# Substitutions in a helical minibinder against a deazaflavin-dependent oxidoreductase

The starting design is an 82-residue, three-helix minibinder, modelled with its first and third helices against a nitroreductase-family deazaflavin-dependent oxidoreductase from Actinomycetes.

Target: MPEETGAARRRKVRRLQRYLINPPLVLALRLGVLPGHALLETTGRRTGRRRRTIVGVRLEGKVLWLVAEQGSHAGYVRNLMANPEIKVFHERRWYRATAALDPDTDPEALLDAWPDARHARNVRRFGTDLKVIRVEVAEPAT

Starting binder: SEAERQRDLADQLVRLINRGRDSIDAYPEDGVPVRESIAAIQAQYDELERFVERNRLSARLELVAQIALAMFQSAIDDLEAD

Helix 1 runs from the target's His119, Asn122 and Phe126, past Leu34 and Leu20, to a basic patch around Arg45 and Arg51. Helix 3 lies along the target's N-terminal helical region, covering Tyr19 and Pro24. All structures and binding outcomes here are predicted, not measured. Each variant is made from, and compared with, the best design so far, called the parent.

## Ala10Ile/Tyr27Ala

Ala10Ile/Tyr27Ala yields a binder predicted to grip the target far less firmly than the parent. In the parent, binder Ala10 only grazes target Val33 and Leu34, while binder Tyr27 lies against target Lys12 and hydrogen-bonds to Glu4. The variant cannot be placed reliably, so losing the ring and crowding position 10 both remain possible explanations.

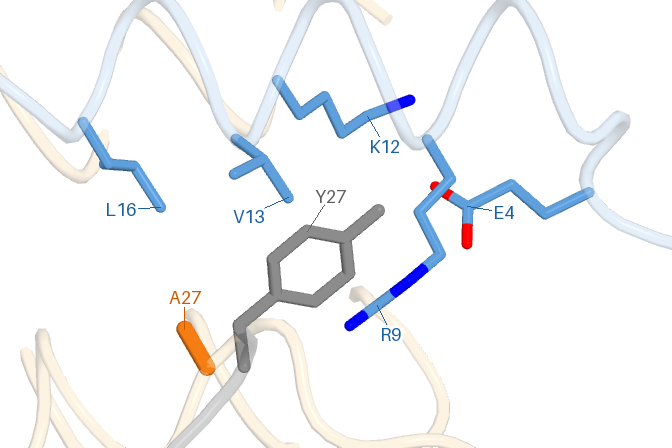
Tyr27Ala, laid onto the parent's pose near target Glu4, Lys12 and Leu16, with the old side chain gray, the new one orange and target residues blue. Here and below, any dashes link polar atoms that lie close in one sampled model; a bond that most other predictions lack is treated as absent in the text.

## Ala75Met

For the Ala75Met variant, predicted binding is essentially unchanged. Like the alanine, binder Met75 rests against target Tyr19 and hydrogen-bonds to it through the backbone. The longer side chain apparently fits but finds no new partner, and the starting design remains the parent.

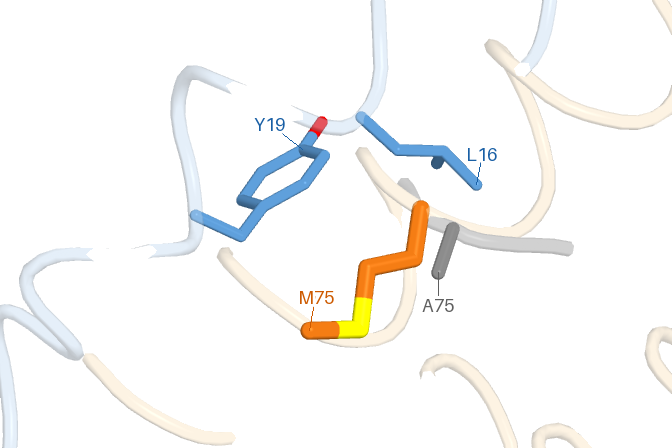
Ala75Met beside target Leu16 and Tyr19.

## Ser74His

Set against the parent, Ser74His comes out equivalent in predicted binding. Binder Ser74 hydrogen-bonds to target Arg18 and Tyr19, whereas the histidine makes no lasting contact. Those bonds seem to contribute little, perhaps because water can replace them.

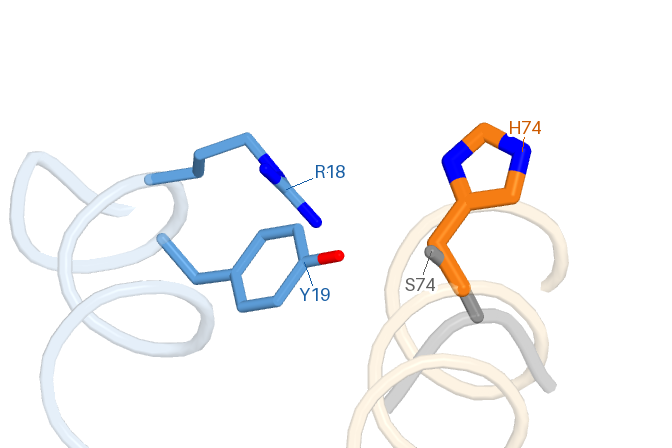
Ser74His beside target Arg18 and Tyr19.

## Arg19Ser

Per the model, Arg19Ser probably does not alter affinity. Binder Arg19 only brushes target Gln70 and Phe126, and serine falls out of steady contact altogether. Shortening so peripheral a side chain appears to cost little.

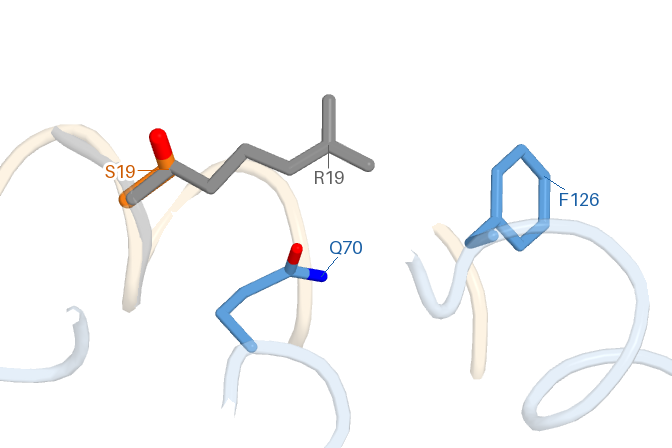
Arg19Ser near target Gln70 and Phe126.

## Pro28Ile

Pro28Ile brings a large gain in predicted affinity and becomes the new parent. Binder Pro28 touches target Val13 and Leu16, with a backbone hydrogen bond to Arg9. Isoleucine keeps these, reaches target Gln17 and adds a backbone bond to Arg46. The branched hydrocarbon probably fills this largely nonpolar site better, and removing proline may also ease the backbone near the end of helix 1.

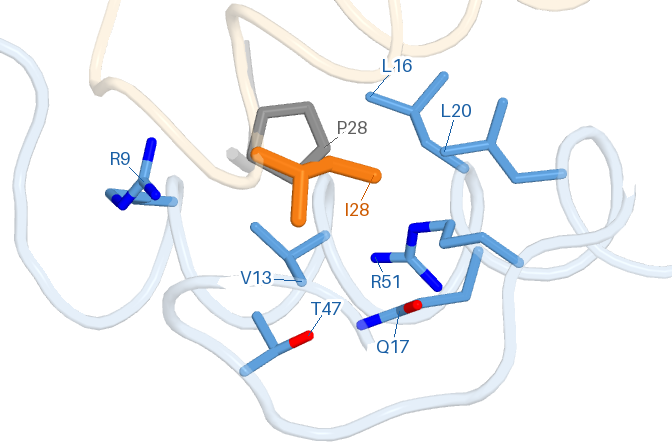
Pro28Ile among target Arg9, Val13, Leu16, Gln17 and Leu20.

## Asp11Glu

Versus the parent, Asp11Glu is predicted to bind far worse. Binder Asp11 nestles against target His119 and Asn122 and hydrogen-bonds to both. Glutamate keeps those bonds, but its extra methylene brings it against target His37 and near the like charge of Asp116. The site seems to demand a particular reach as well as a particular charge.

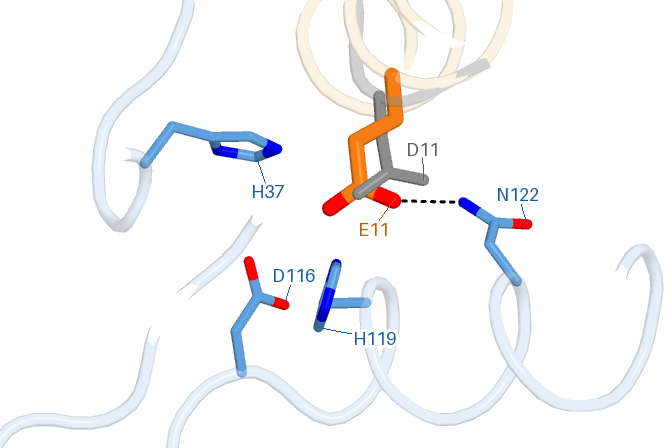
Asp11Glu among target His37, Asp116, His119 and Asn122.

## Arg60Leu/Ala68Leu

Arg60Leu/Ala68Leu yields a binder expected to hold the target about as firmly as the parent. Binder Arg60 lies across target Leu31 and Val33 and hydrogen-bonds to the Leu31 backbone, while binder Ala68 touches target Pro24. The leucines merely skim Val33 and Pro24, so the added hydrocarbon seems to find little to bury against.

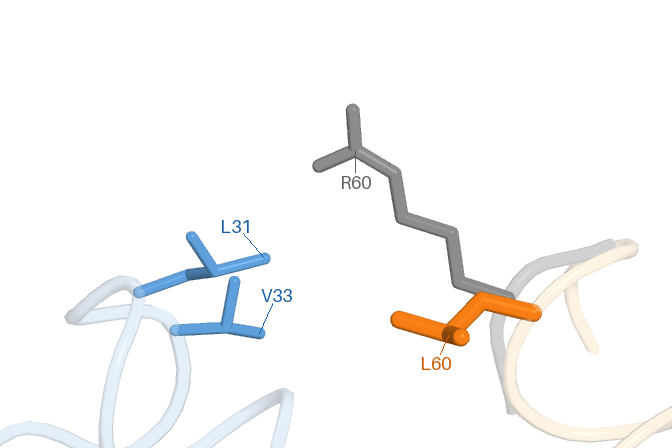
Arg60Leu near target Leu31 and Val33.

## Asp8Tyr/Ala75Gly

For the Asp8Tyr/Ala75Gly variant, predicted binding deteriorates. Binder Tyr8 gives up the aspartate's salt bridge to target Arg121, though it still hydrogen-bonds to Asn122 and adds Arg125. Binder Gly75 loses most of the alanine's contact with target Tyr19, and glycine tends to destabilize helices. Either substitution could be responsible.

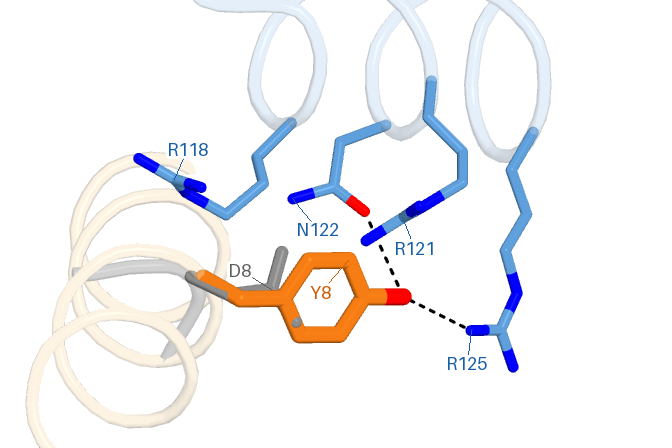
Asp8Tyr among target Arg118, Arg121, Asn122 and Arg125.

## Asp22Tyr

Asp22Tyr and the parent are equivalent in modelled binding. Binder Asp22 touches target Ala74 and hydrogen-bonds to the Gly75 backbone. Tyrosine trades that bond for ring contacts with target Gln70, Ala74 and Tyr76, apparently an even exchange, and is not carried forward.

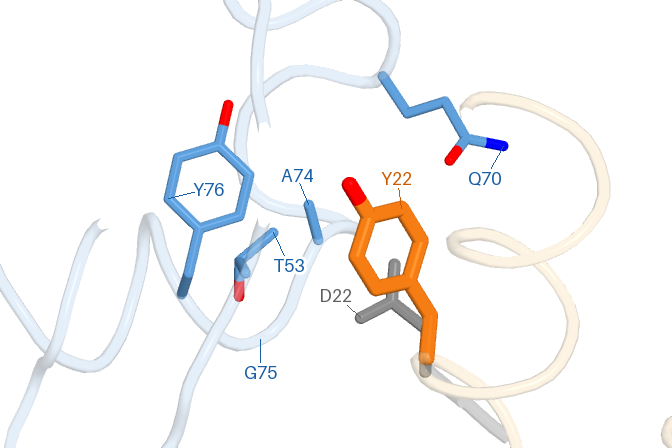
Asp22Tyr beside target Gln70, Ala74, Gly75 and Tyr76.

## Asp11Tyr/Val64Ile

Per the model, Asp11Tyr/Val64Ile sharply lowers affinity. Binder Tyr11 meets target His37, Arg118 and His119 and hydrogen-bonds to Asp116, but forfeits the aspartate's bonds to His119 and Asn122. At binder position 64, isoleucine shifts the contacts from target Leu27 and Ala28 to Pro24, Ala28 and Leu31. Given Asp11Glu, position 11 is the likelier cause, although this pair cannot establish that.

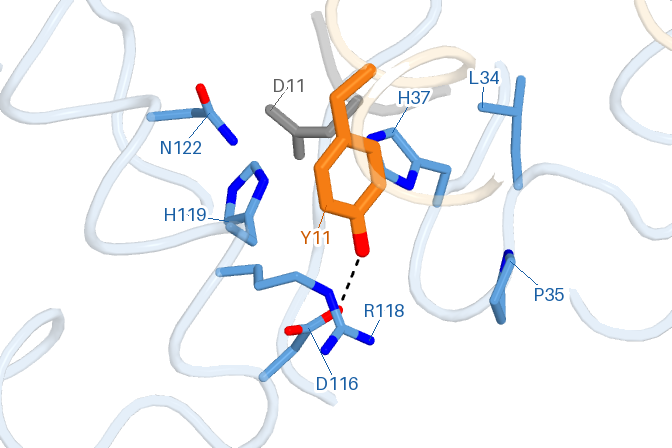
Asp11Tyr among target His37, Asp116, Arg118, His119 and Asn122.

## Glu29Val/Ala81Leu

With Glu29Val/Ala81Leu, much predicted affinity is lost. Binder Glu29 sits in the target loop from Gly44 to Thr47, hydrogen-bonding to its backbone and the Thr47 side chain, and forms a salt bridge with Arg51. Valine retains only a backbone bond to target Arg46. Binder Leu81 gains contact with target Arg15, where alanine just grazed Lys12. The missing carboxylate is the plausible explanation, though it is not tested alone.

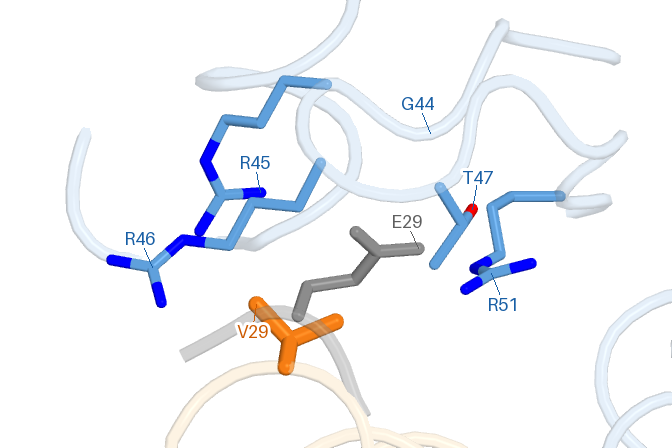
Glu29Val beside target Gly44, Arg45, Arg46, Thr47 and Arg51.

## Asp11Ser/Asp30Arg

Versus the parent, Asp11Ser/Asp30Arg is computed to bind much worse. Binder Ser11 hardly reaches target His119 and Asn122, the aspartate's hydrogen-bond partners. Binder Arg30 replaces salt bridges to target Arg45 and Arg78 with a positive charge next to Arg78. Both look unfavorable, and their effects cannot be separated.

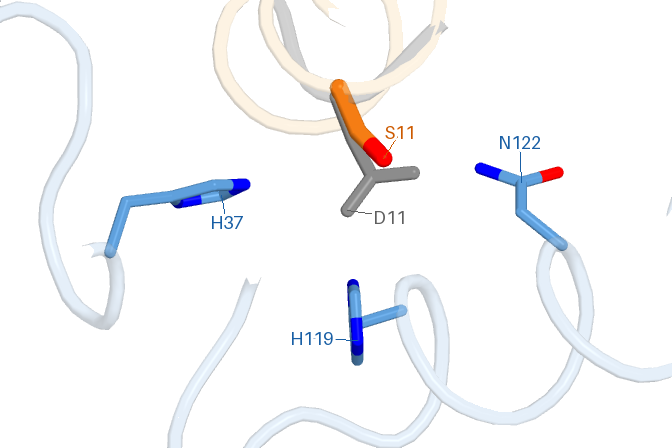
Asp11Ser near target His37, His119 and Asn122.

## Arg21Val/Tyr27Phe

Arg21Val/Tyr27Phe yields a binder predicted to grip the target more firmly, and both substitutions join Ile28 in the new parent. Binder Val21 drops the arginine's hydrogen bonds to the target backbone but still touches Leu20. Binder Phe27 loses the hydroxyl's bond to target Glu4, keeps Lys12 and Leu16, and adds side-chain contact with Arg9 and Val13.

Nearby, binder Asp22 gains a salt bridge to target Arg51. Removing a positive charge from this basic neighborhood may help, as may the ring's wider contact.

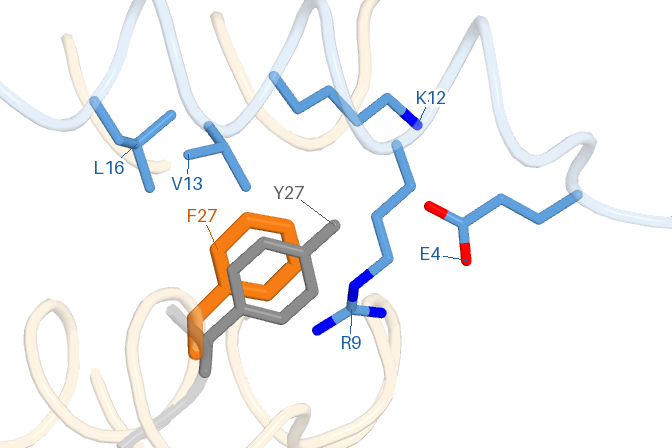
Tyr27Phe among target Glu4, Arg9, Lys12, Val13 and Leu16.

## Phe27Tyr/Ser74Ala

For the Phe27Tyr/Ser74Ala variant, binding probably persists unchanged. Binder Tyr27 regains the bond to target Glu4 and keeps the phenylalanine's contacts, while binder Ala74 still touches target Tyr19 without the serine's hydrogen bond. Unless the effects cancel, neither hydroxyl matters much, which hints that Val21 supplied the preceding gain. The parent keeps Phe27 and Ser74.

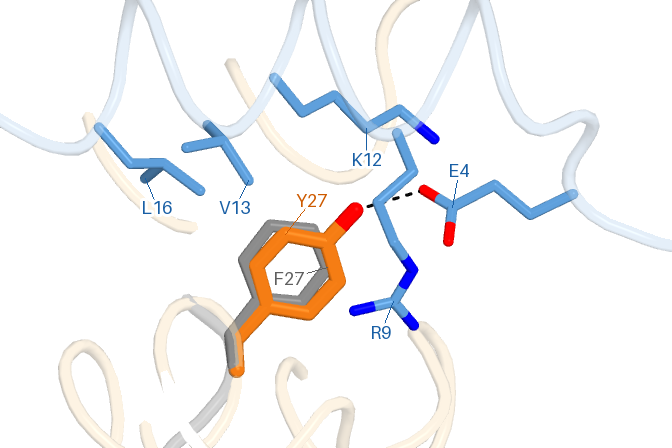
Phe27Tyr among target Glu4, Arg9, Lys12, Val13 and Leu16.

## Asp25Asn

Compared with the parent, Asp25Asn comes out far worse in predicted binding. Binder Asp25 forms salt bridges with target Arg45 and Arg51. Asparagine still touches Arg51 and also meets target Leu20, but makes neither bridge. Because the two side chains are nearly the same shape, this is good evidence that the negative charge is what counts.

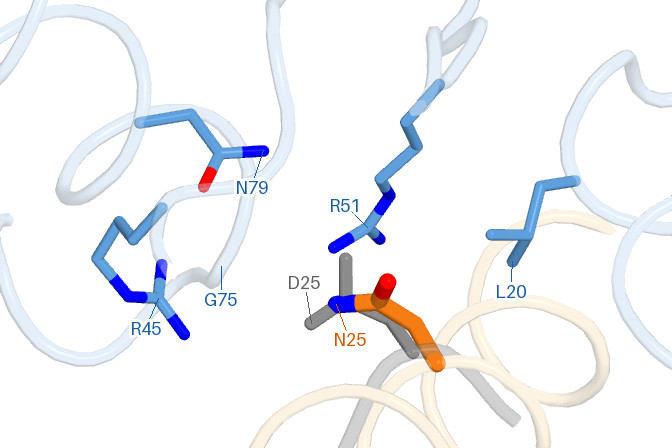
Asp25Asn among target Leu20, Arg45 and Arg51.

## Gln12Asn

Per the model, Gln12Asn probably leaves affinity where it is. Binder Gln12 leans on target Phe126, and the shorter asparagine only brushes that ring and Asn122. This contact seems dispensable, in contrast to the close fit needed next door at binder position 11.

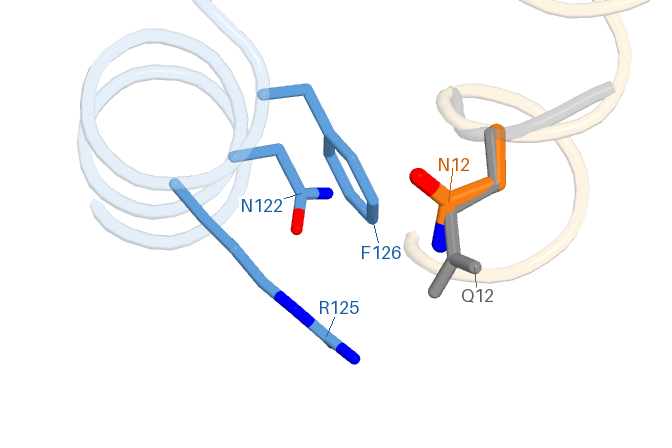
Gln12Asn near target Asn122, Arg125 and Phe126.

## Val14Glu/Gly31Tyr

As a result of Val14Glu/Gly31Tyr, predicted affinity falls. Binder Val14 sits among target Leu25, Leu34, His37 and Ile54; glutamate loses Ile54 and puts a charge into mostly nonpolar surroundings. Binder Tyr31 exchanges the glycine's backbone bond to target Arg9 for contact and a hydrogen bond with Arg46. The cost could come from desolvating the carboxylate, from replacing a flexible loop glycine, or from both.

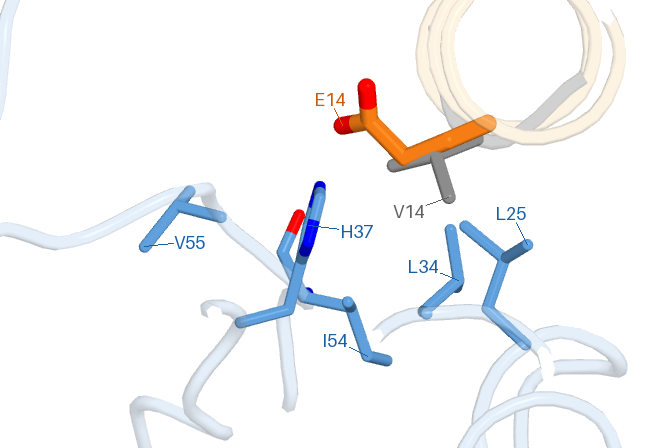
Val14Glu among target Leu25, Leu34, His37 and Ile54.

## Arg15Phe/Val64Arg

Versus the parent, Arg15Phe/Val64Arg is expected to bind far worse. Binder Phe15 keeps the arginine's neighbors and adds target His119 and Val123, but cannot form its salt bridge with Glu69. Binder Arg64 brings a charge against target Leu25 and Ala28, where valine touched Pro24 and Ala28. Either mismatch could outweigh the ring's extra contacts.

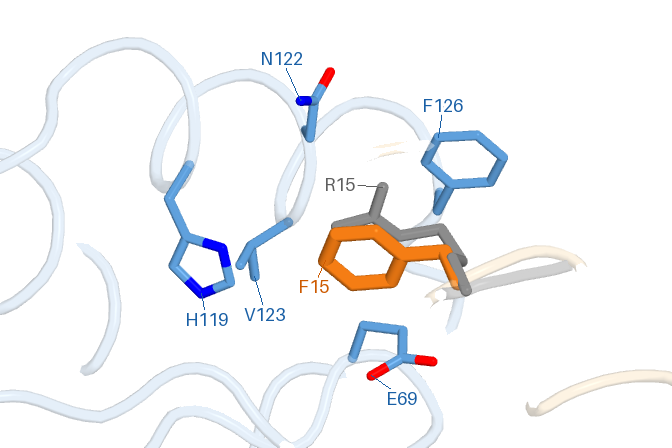
Arg15Phe among target Glu69, His119, Asn122, Val123 and Phe126.

## Arg19Glu

Arg19Glu yields a binder predicted to hold the target just as firmly as the parent. In this parent, binder Arg19 hydrogen-bonds to the backbone of target Phe126, while glutamate makes no persistent contact. Together with Arg19Ser, this suggests an edge position largely indifferent to charge.

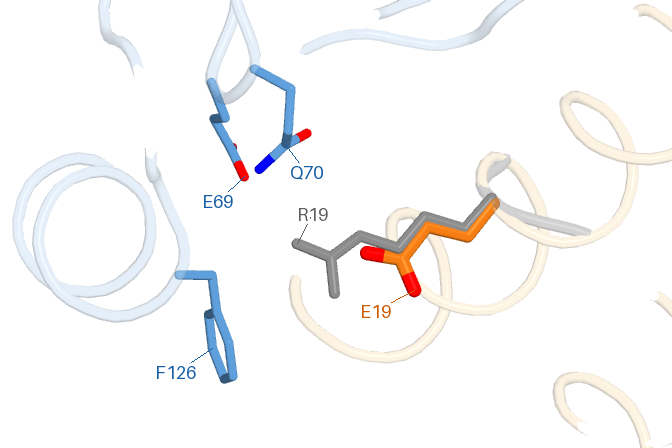
Arg19Glu near target Glu69, Gln70 and Phe126.

## The design with Arg21Val/Tyr27Phe/Pro28Ile

The best design carries Arg21Val/Tyr27Phe/Pro28Ile. It is predicted to bind far better than the starting design, with a confidently modelled interface.

Final binder: SEAERQRDLADQLVRLINRGVDSIDAFIEDGVPVRESIAAIQAQYDELERFVERNRLSARLELVAQIALAMFQSAIDDLEAD

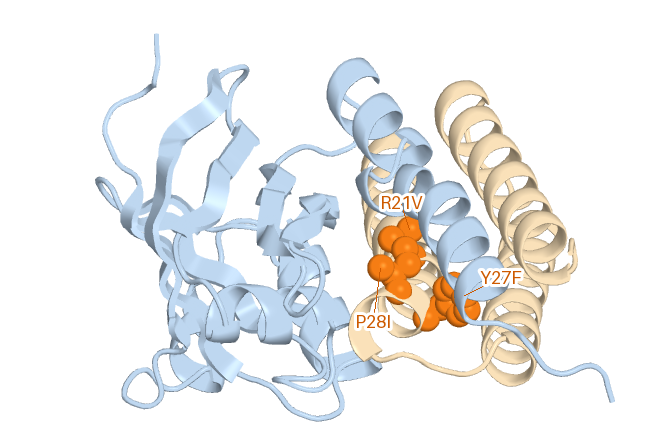
The final complex, with the target pale blue, the binder pale orange and the side chains that differ from the start as orange spheres.

## What this target wants from a binder

The predictions favor a helix 1 that matches nonpolar patches with hydrocarbon and polar sites with well-placed charges. Single substitutions give the clearest evidence: isoleucine at binder position 28 against target Val13 and Leu16, aspartate at 25 for target Arg45 and Arg51, and a short carboxylate at 11 for target His119 and Asn122.

Paired substitutions give more tentative support to valine at binder position 21 beside target Leu20, an aromatic ring at 27, and acidic residues at 29 and 30 facing the target's arginine-rich patch. They likewise favor keeping binder Arg15 opposite target Glu69, and valines at binder positions 14 and 64 against nonpolar surfaces.

Binder positions 12, 19, 22 and 74 accept the replacements tried with no predicted gain, as do methionine at 75 and the leucine pair at 60 and 68. The models argue against lengthening binder Asp11 or neutralizing Asp25 and, less certainly, against removing the ring at 27, burying charges among nonpolar residues, or pointing a positive side chain at the target's basic patch.